Substitutions in a nanobody against a Rap1a immunity protein

The target is the Rap1a immunity protein domain-containing protein from Aestuariivirga litoralis: MSQSGVMTGADLLDICQPQTIDPVYRLKLSECTGYIIGVSDTFDCKNKALGFNWDSARFNNQQKLVATVIEWMHFHPNYLHYQASGLVASALAGTYPCPSSIAGQ

The starting nanobody, numbered sequentially along its chain: QVQLQESGGGLVQAGGSLRLSCAASGNISSFLLMGWYRQAPGKEREFVAGINSRGDTNYADSVKGRFTISRDNAKNTVYLQMNSLKPEDTAVYYCAVYKRSRSDIFYGNFYWGQGTQVTVSS

The predicted pose of the binder on its target:
């Protein structure tokens, strides 16, 4: 029964798009945003680990960042059973690739 | 709002081919994702294939190598070419789009077609 706190991509997506009549509507939106922004803070082009990095300098709108991750997850519905944190990282790395700058990278 | 019209379903022998079409009506140019799902009797709807605005494609493992999704941007139409059909492919096939919307807190809503029946006889 218990999954030791593992959130799947499907669980996160449900949290990110609650119905407006849901009694915990605002809590779910806050959880969604906090989860995705939290993952986005873990790596950047200078501080990669485990093969993930992304260009956080391109982040100029939290709502757009969240929407981009949601779009990516909808494009990959066959992956939604995997852990949400890995899917968020994959979405960020794919959408905001680090520049080849300094030229050779 | 988006209206979707599927066509091309029907009965086909195993090993045969069908091509499904989905035309989106309406005056909207910002489709983020278009795709196909299917639902067999007694089963949950499952993902088949998707294509994003950049032309990247994604396929369910069960159809990879046999099905090809493509998009005609000028016609707002997505196609599913289904080759080497098997009886297990028998289902109602639904077209879906994920479209930018300012009414969704995170910029998108799904719209679904009515479905088209595909039946593969052995």
């Amino acid at each position: 029964m218990s999954q030791s706190g593992v959130m799947t991509g499907a669980d996160l997506l449900d949290i990110c798009q609650p119905q407006t009549i849901d009694p915990v509507y605002r809590l779910k939106l806050s959880e969604c945003t906090g989860y995705i922004i939290g993952v986005s803070d873990t790596f950047d082009c200078k501080n990669k680990a485990l093969g993930f990095n992304w260009d956080s300098a391109r982040f100029n709108n939290q709502q757009k960042l969240v929407a981009t991750v949601i779009e990516w997850m909808h494009f990959h519905p066959n992956y939604l059973h995997y852990q949400a944190s890995g899917l968020v990282a994959s979405a960020l790395a794919g959408t905001y690739p680090c520049p080849s700058s300094i030229a050779g990278q | 709002q988006v209206q979707l019209q599927e066509s091309g379903g029907g009965l086909v022998q195993a090993g045969g081919s069908l091509r499904l079409s989905c035309a989106a009506s309406g005056n909207i140019s910002s489709f983020l994702l278009m795709g196909w799902y299917r639902q067999a009797p007694g089963k949950e709807r499952e993902f088949v294939a998707g294509i994003n605005s950049r032309g990247d494609t994604n396929y369910a493992d069960s159809v990879k190598g046999r099905f090809t999704i493509s998009r005609d941007n000028a016609k707002n139409t997505v196609y599913l070419q289904m080759n080497s059909l098997k009886p297990e492919d028998t289902a109602v096939y639904y077209c879906a789009v994920y479209k930018r919307s300012r009414s969704d807190i995170f910029y998108g809503n799904f719209y679904w077609g009515q479905g088209t029946q595909v039946t593969v006889s052995s």

All structures and binding effects here are computed predictions, not measurements.

Q: In the binder's CDR3, I105 rests against target L29 and F110 against target H74. True or false: I105->T/F110->Y is predicted to cost the binder some binding.

A: False; predicted binding is retained. Y110 adds a hydrogen bond to target H74, as does binder Y98, but T105 has no steady contact, and binder Y98 and Y107 lose packing. Gains and losses may cancel. Only improvements are carried forward, so the starting design remains the current lead.

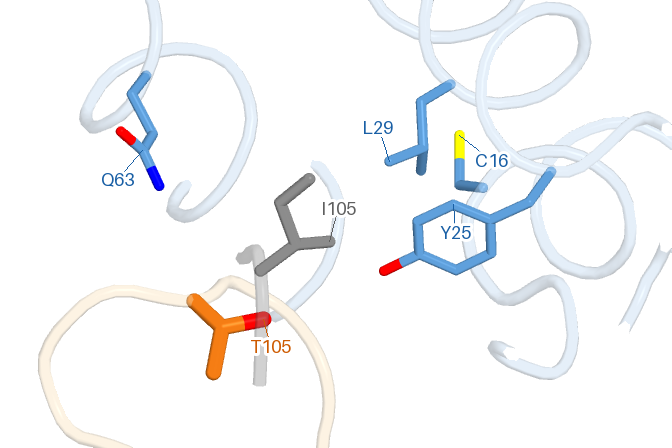
I105->T near target Y25, L29 and Q63, with the old side chain gray, the new one orange and target residues blue. Here and below, any dashes link polar atoms that lie close in one sampled model; the text goes by what most predictions agree on, which may be fewer bonds.

Q: Y107, in CDR3, lies against target Q63 and A67. After Y107->K, how well does the binder bind?

A: Better than before, the prediction says. K107 only grazes target Q17, T20 and Y25, but binder Y98 trades packing on target E71 for a hydrogen bond to target Q17, and binder I105 reaches target Q63 and V66. Removing the ring probably lets the loop settle differently. This candidate becomes the current lead.

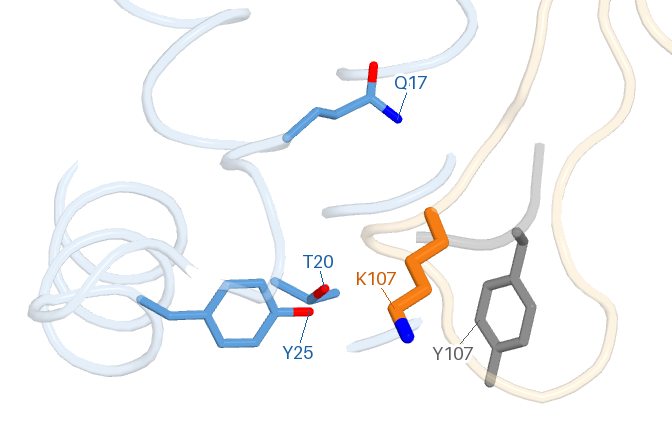
Y107->K near target Q17, T20 and Y25, with the old binder laid onto the new pose.

Q: CDR1's L32 touches target E71, and F110 touches target H74. How does L32->V/F110->Y affect the computed favourability of binding?

A: It goes up, and both substitutions join the current lead. V32 keeps its contact, while binder Y110 and Y98 both gain hydrogen bonds to target H74. Tyrosine's hydroxyl plausibly suits that polar ring, although neither substitution is tested alone.

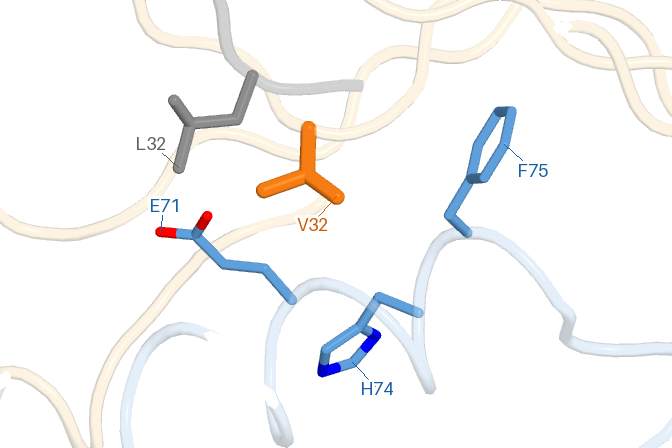
L32->V beside target E71, H74 and F75.

Q: N58, in CDR2, packs against target F75 and hydrogen-bonds to its backbone and to target N78. With N58->K, is the binder predicted to become less sticky?

A: Yes, far less, and no reliable pose emerges. Asparagine's short amide can both donate and accept hydrogen bonds, an arrangement that long, charged lysine probably cannot reproduce. The lead stands.

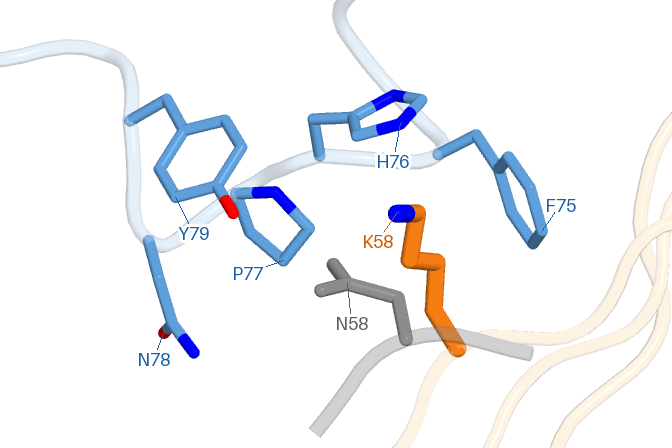
N58->K beside target F75, H76 and N78.

Q: V32 contacts target E71, and CDR2's N52 contacts target F75. Is V32->Y/N52->W a predicted help, a hindrance, or neither?

A: A large hindrance. W52 still meets target F75, but Y32 finds no steady partner. Bulky rings may fit poorly here, though either could be responsible.

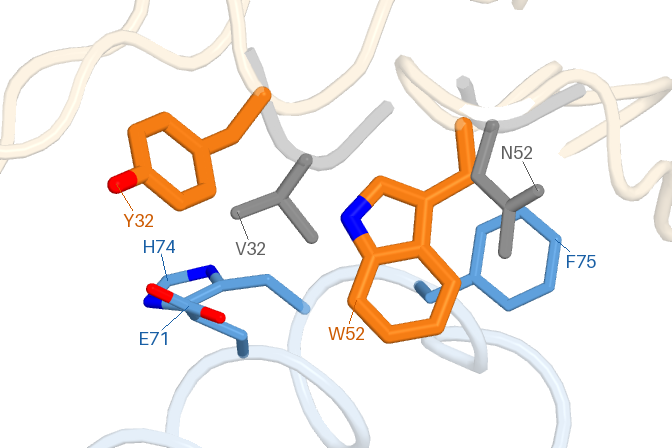
V32->Y/N52->W near target E71, H74 and F75.

Q: N52 and D56 in CDR2 both touch target F75. Y98 in CDR3 hydrogen-bonds to target Q17 and H74 and packs against the latter. True or false: N52->D/D56->P/Y98->R would weaken predicted binding.

A: True, and greatly. D52 and P56 still touch target F75, and R98 stays against target H74 while forming a salt bridge with target E71. However, the tyrosine's hydrogen bonds vanish, along with binder V32's contact and binder F106's backbone bond to target Q17. The new charge pair apparently cannot offset the combined changes.

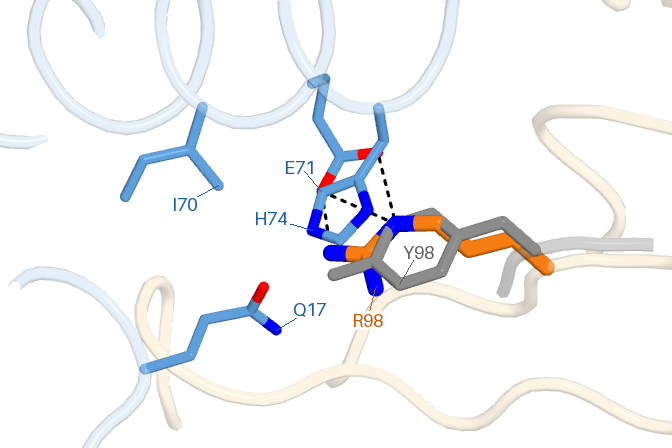
Y98->R among target Q17, E71 and H74.

Q: In CDR3, D104 brushes target Y25, while Y110 packs against and hydrogen-bonds to target H74. How well does the binder bind after D104->E/Y110->Q?

A: Probably much less well. E104 remains peripheral, and Q110 hardly reaches target H74. Binder Y98 loses its bond to that histidine and binder F106 its bond to target Q17, although framework Y37 gains contact with target P77. The ring at 110 may help support this network.

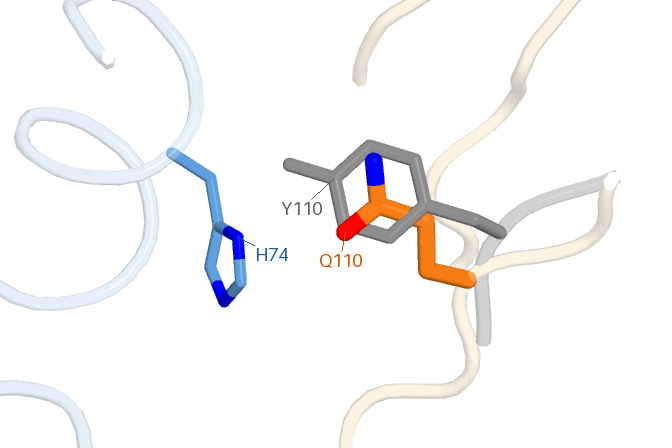
Y110->Q beside target H74.

Q: V32 sits against target E71. What does V32->S do to the predicted favourability of binding?

A: It is essentially unaffected. S32 has no steady contact, but neighbouring binder L33 now touches target E71, perhaps compensating. The lead keeps valine.

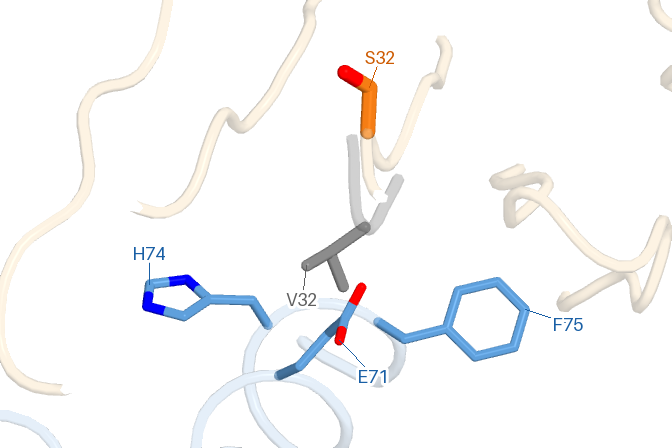
V32->S near target E71, H74 and F75.

Q: CDR1's L33 leans on target F75, while S30 in CDR1 and R102 in CDR3 have no steady target contact. Does S30->N/L33->V/R102->E make the binder less sticky in the prediction?

A: No, it becomes stickier, and this candidate is the new current lead. V33 still touches target F75, and N30 and E102 have no steady partners. The contacts do not explain the gain or show which substitution supplies it.

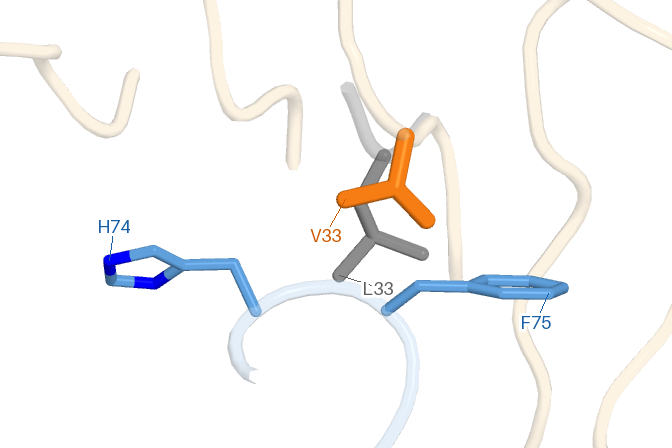
L33->V beside target H74 and F75.

Q: N58 hydrogen-bonds to target N78 and the F75 backbone, and packs against target F75 and H76. I105 now touches target A67. What is the computed verdict on N58->L/I105->H?

A: A major hindrance. The binder adopts a different pose, with L58 against target L27 and H105 lacking steady contact. Leucine is close to asparagine in size but its side chain cannot hydrogen-bond, which may cost the original anchoring.

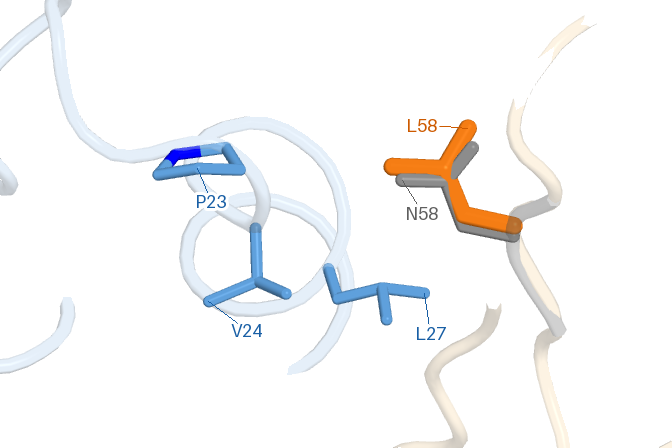
N58->L near target P23, V24 and L27, with the old binder laid onto the new pose.

Q: N58 holds the target's F75 to N78 stretch. In CDR3, R100 forms a salt bridge with target E71, and F106 packs against target Q63, V66, A67 and I70 while its backbone bonds to target Q17. True or false: N58->S/R100->I/F106->A would lose predicted binding.

A: True, heavily, and the pose becomes uncertain. An amide, a positive charge and a large hydrophobic ring disappear together, so their separate costs are unknown.

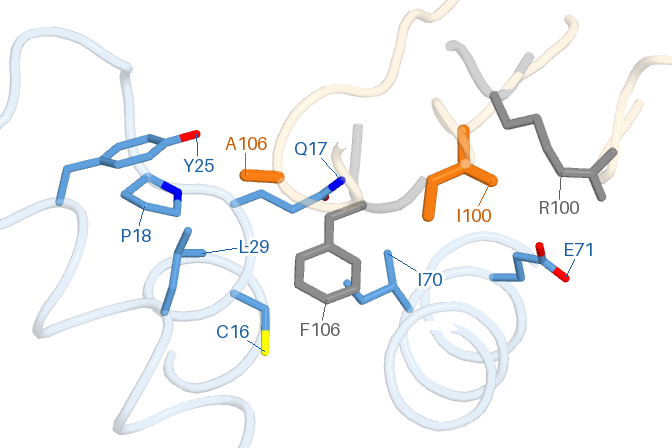
R100->I/F106->A near target Q17, I70 and E71.

Q: V32 touches target E71, N58 bonds to target F75 and N78, and F106 covers the target helix from Q63 to I70. How well does V32->H/N58->L/F106->N bind?

A: Far less well, by prediction, and in another pose. L58 lands on target L27, H32 skims target E31, and N106 skims target D14, Q17 and Q19. A nonpolar residue at a hydrogen-bonding site and a polar one at a largely hydrophobic patch are both plausible causes.

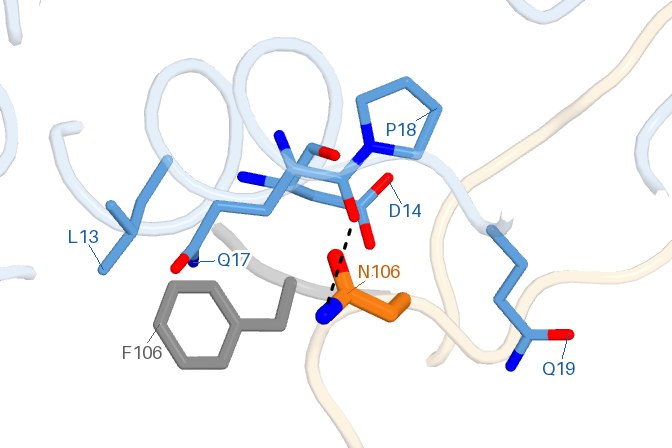
F106->N near target D14, Q17 and Q19, with the old binder laid onto the new pose.

Q: N52 lies against target F75. How is the modelled favourability of binding affected by N52->T?

A: It hardly changes. T52 makes the same contact, suggesting that another compact side chain can do this job. The lead keeps asparagine.

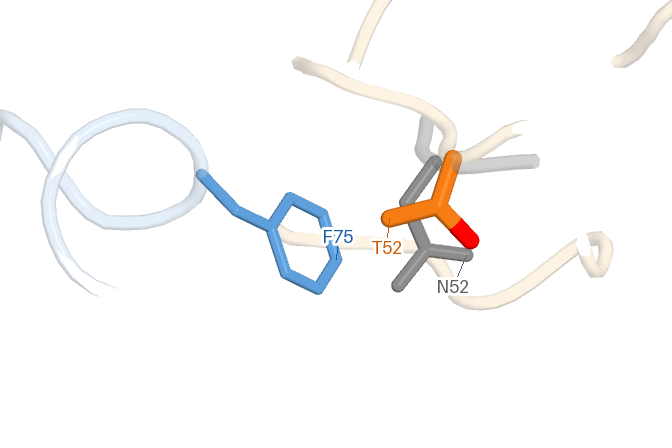
N52->T beside target F75.

Q: Y98 bonds to target Q17 and H74, while F106 packs along target Q63 to I70 and bonds to target Q17 through its backbone. With Y98->I/F106->Y, is the binder expected to be less sticky?

A: Yes, less sticky. I98 touches target H74 without either hydrogen bond. Y106 keeps the packing and adds target L29, but the backbone bond to target Q17 passes to binder G108, and binder N58 loses touch with target H76. The missing bonds at 98 may matter, though the new hydroxyl at 106 could also contribute.

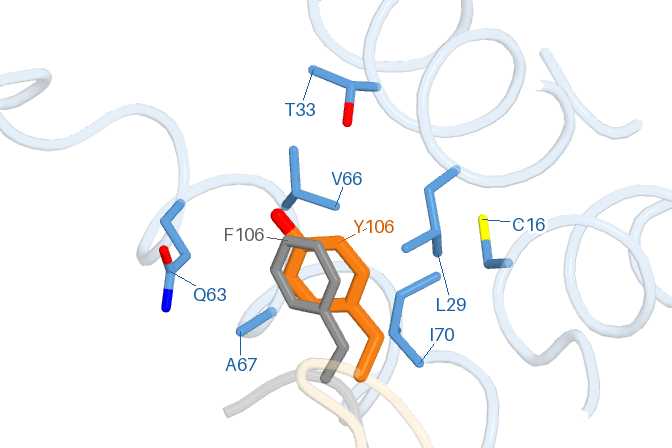
F106->Y among target L29, Q63, V66, A67 and I70.

Q: I105 rests on target A67. Is I105->V predicted to help, hinder, or do neither?

A: Neither, really. V105 touches target Q63 and A67, so a smaller branched hydrophobic side chain seems sufficient. The lead keeps isoleucine.

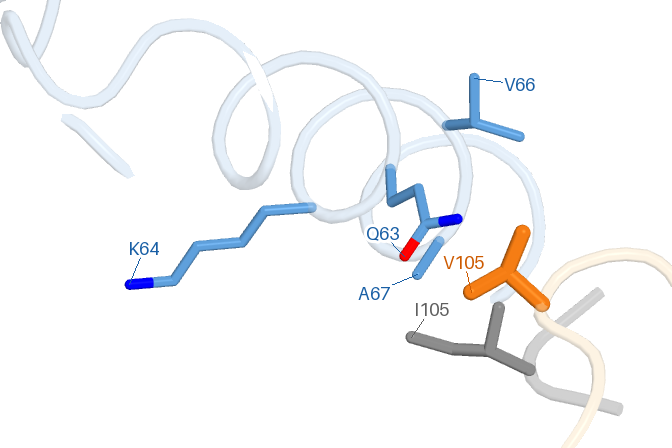
I105->V beside target Q63 and A67.

Q: Y98 and Y110 both pack against and bond to target H74, Y98 also bonds to target Q17, and I105 touches target A67. True or false: Y98->L/I105->Q/Y110->H would reduce computed binding.

A: True, by a wide margin. L98 retains only packing, H110 scarcely meets target H74, and Q105 just brushes target Q63, K64 and A67. Losing both tyrosines' hydrogen bonds is a likely contributor.

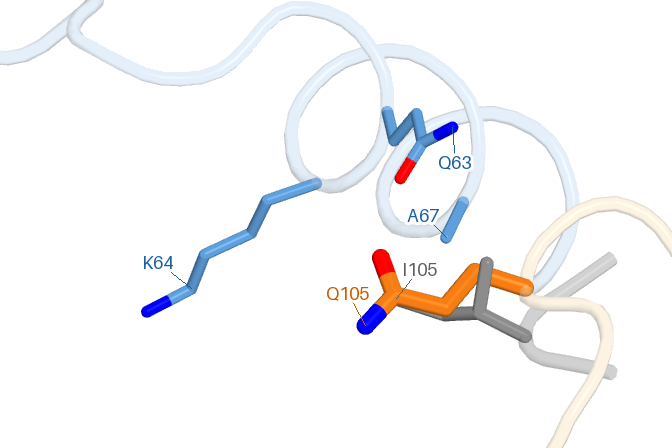
I105->Q near target Q63, K64 and A67.

Q: N52 contacts target F75, and Y98 links target Q17 and H74. After N52->T/Y98->I, how well does the binder bind?

A: Probably far less well, with no dependable pose. Since N52->T alone is tolerated, suspicion falls on the loss of Y98's ring and hydroxyl, although the two substitutions may interact.

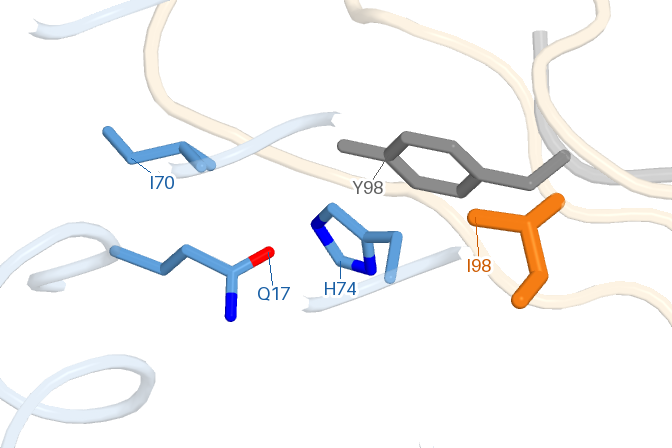
Y98->I near target Q17, I70 and H74.

Q: I51, in CDR2, only grazes target F75. How does I51->Y affect the predicted favourability of binding?

A: It stays about level. Y51 is equally marginal, and binder N58 loses its contact with target H76 at no evident cost. Position 51 seems to contribute little directly, and the lead is unchanged.

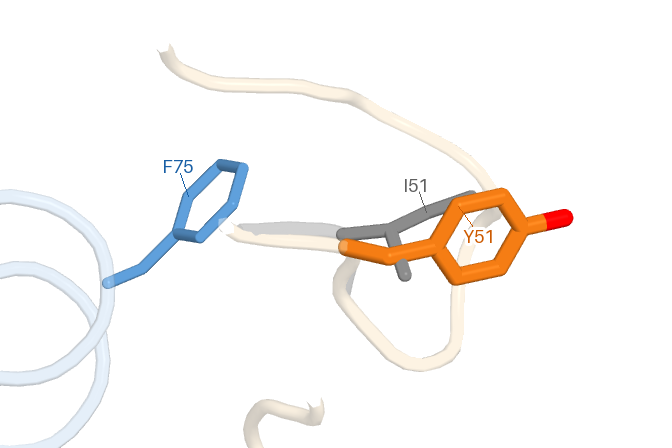
I51->Y near target F75.

Q: D56 touches target F75, N58 bonds to target F75 and N78, and I105 touches target A67. Does D56->L/N58->L/I105->W leave the binder less sticky in the prediction?

A: Yes, much less, and it cannot be placed with confidence. Extra hydrophobic bulk apparently does not replace N58's hydrogen bonds, though the other two substitutions may add to the loss.

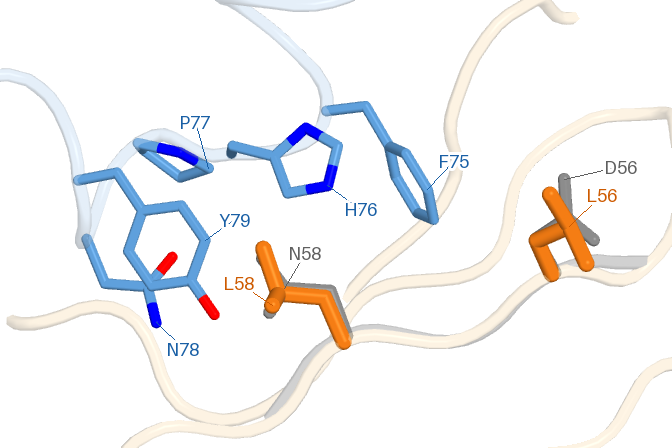
D56->L/N58->L near target F75, H76 and N78, with the variant laid onto the earlier design's pose.

The best design overall carries S30->N/L32->V/L33->V/R102->E/Y107->K/F110->Y. It has a confidently modelled interface and is predicted to bind far better than the start.

Its sequence: QVQLQESGGGLVQAGGSLRLSCAASGNISNFVVMGWYRQAPGKEREFVAGINSRGDTNYADSVKGRFTISRDNAKNTVYLQMNSLKPEDTAVYYCAVYKRSESDIFKGNYYWGQGTQVTVSS

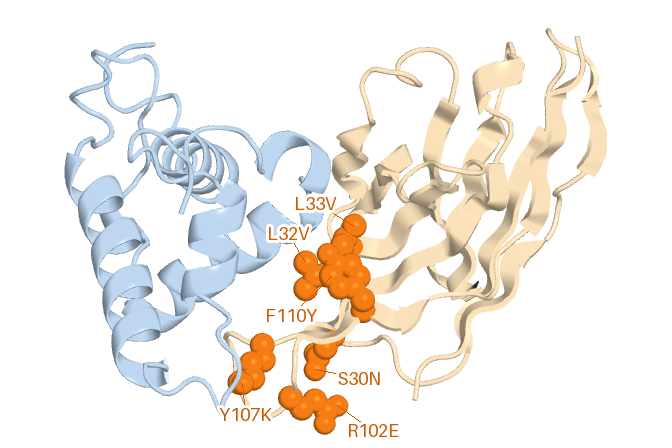
The final complex, with the target pale blue, the binder pale orange and side chains that differ from the start as orange spheres.

The predictions favor a binder that holds the target's H74 to N78 stretch with hydrogen bonds. Binder N58 bonds to the target F75 backbone and N78, supported by binder Y59's backbone and by framework F47 against target P77 and N78. Binder Y98 and Y110 offer rings and hydroxyls to target H74, with Y98 also reaching target Q17. Every candidate replacing one of these tyrosines or N58 fares worse, although only N58->K is tested alone.

The favored design also lays hydrophobic F106 against target Q63, V66, A67 and I70, pairs positive R100 with target E71, and surrounds target F75 with compact residues at 33, 52 and 56. Binder position 107 does better with lysine than tyrosine, while serine at 32, tyrosine at 51, threonine at 52 and valine at 105 are each tolerated. The predictions argue against trading away the hydrogen-bonding anchors for charge or hydrophobic bulk and, less certainly, against placing large rings at 32 and 52 together.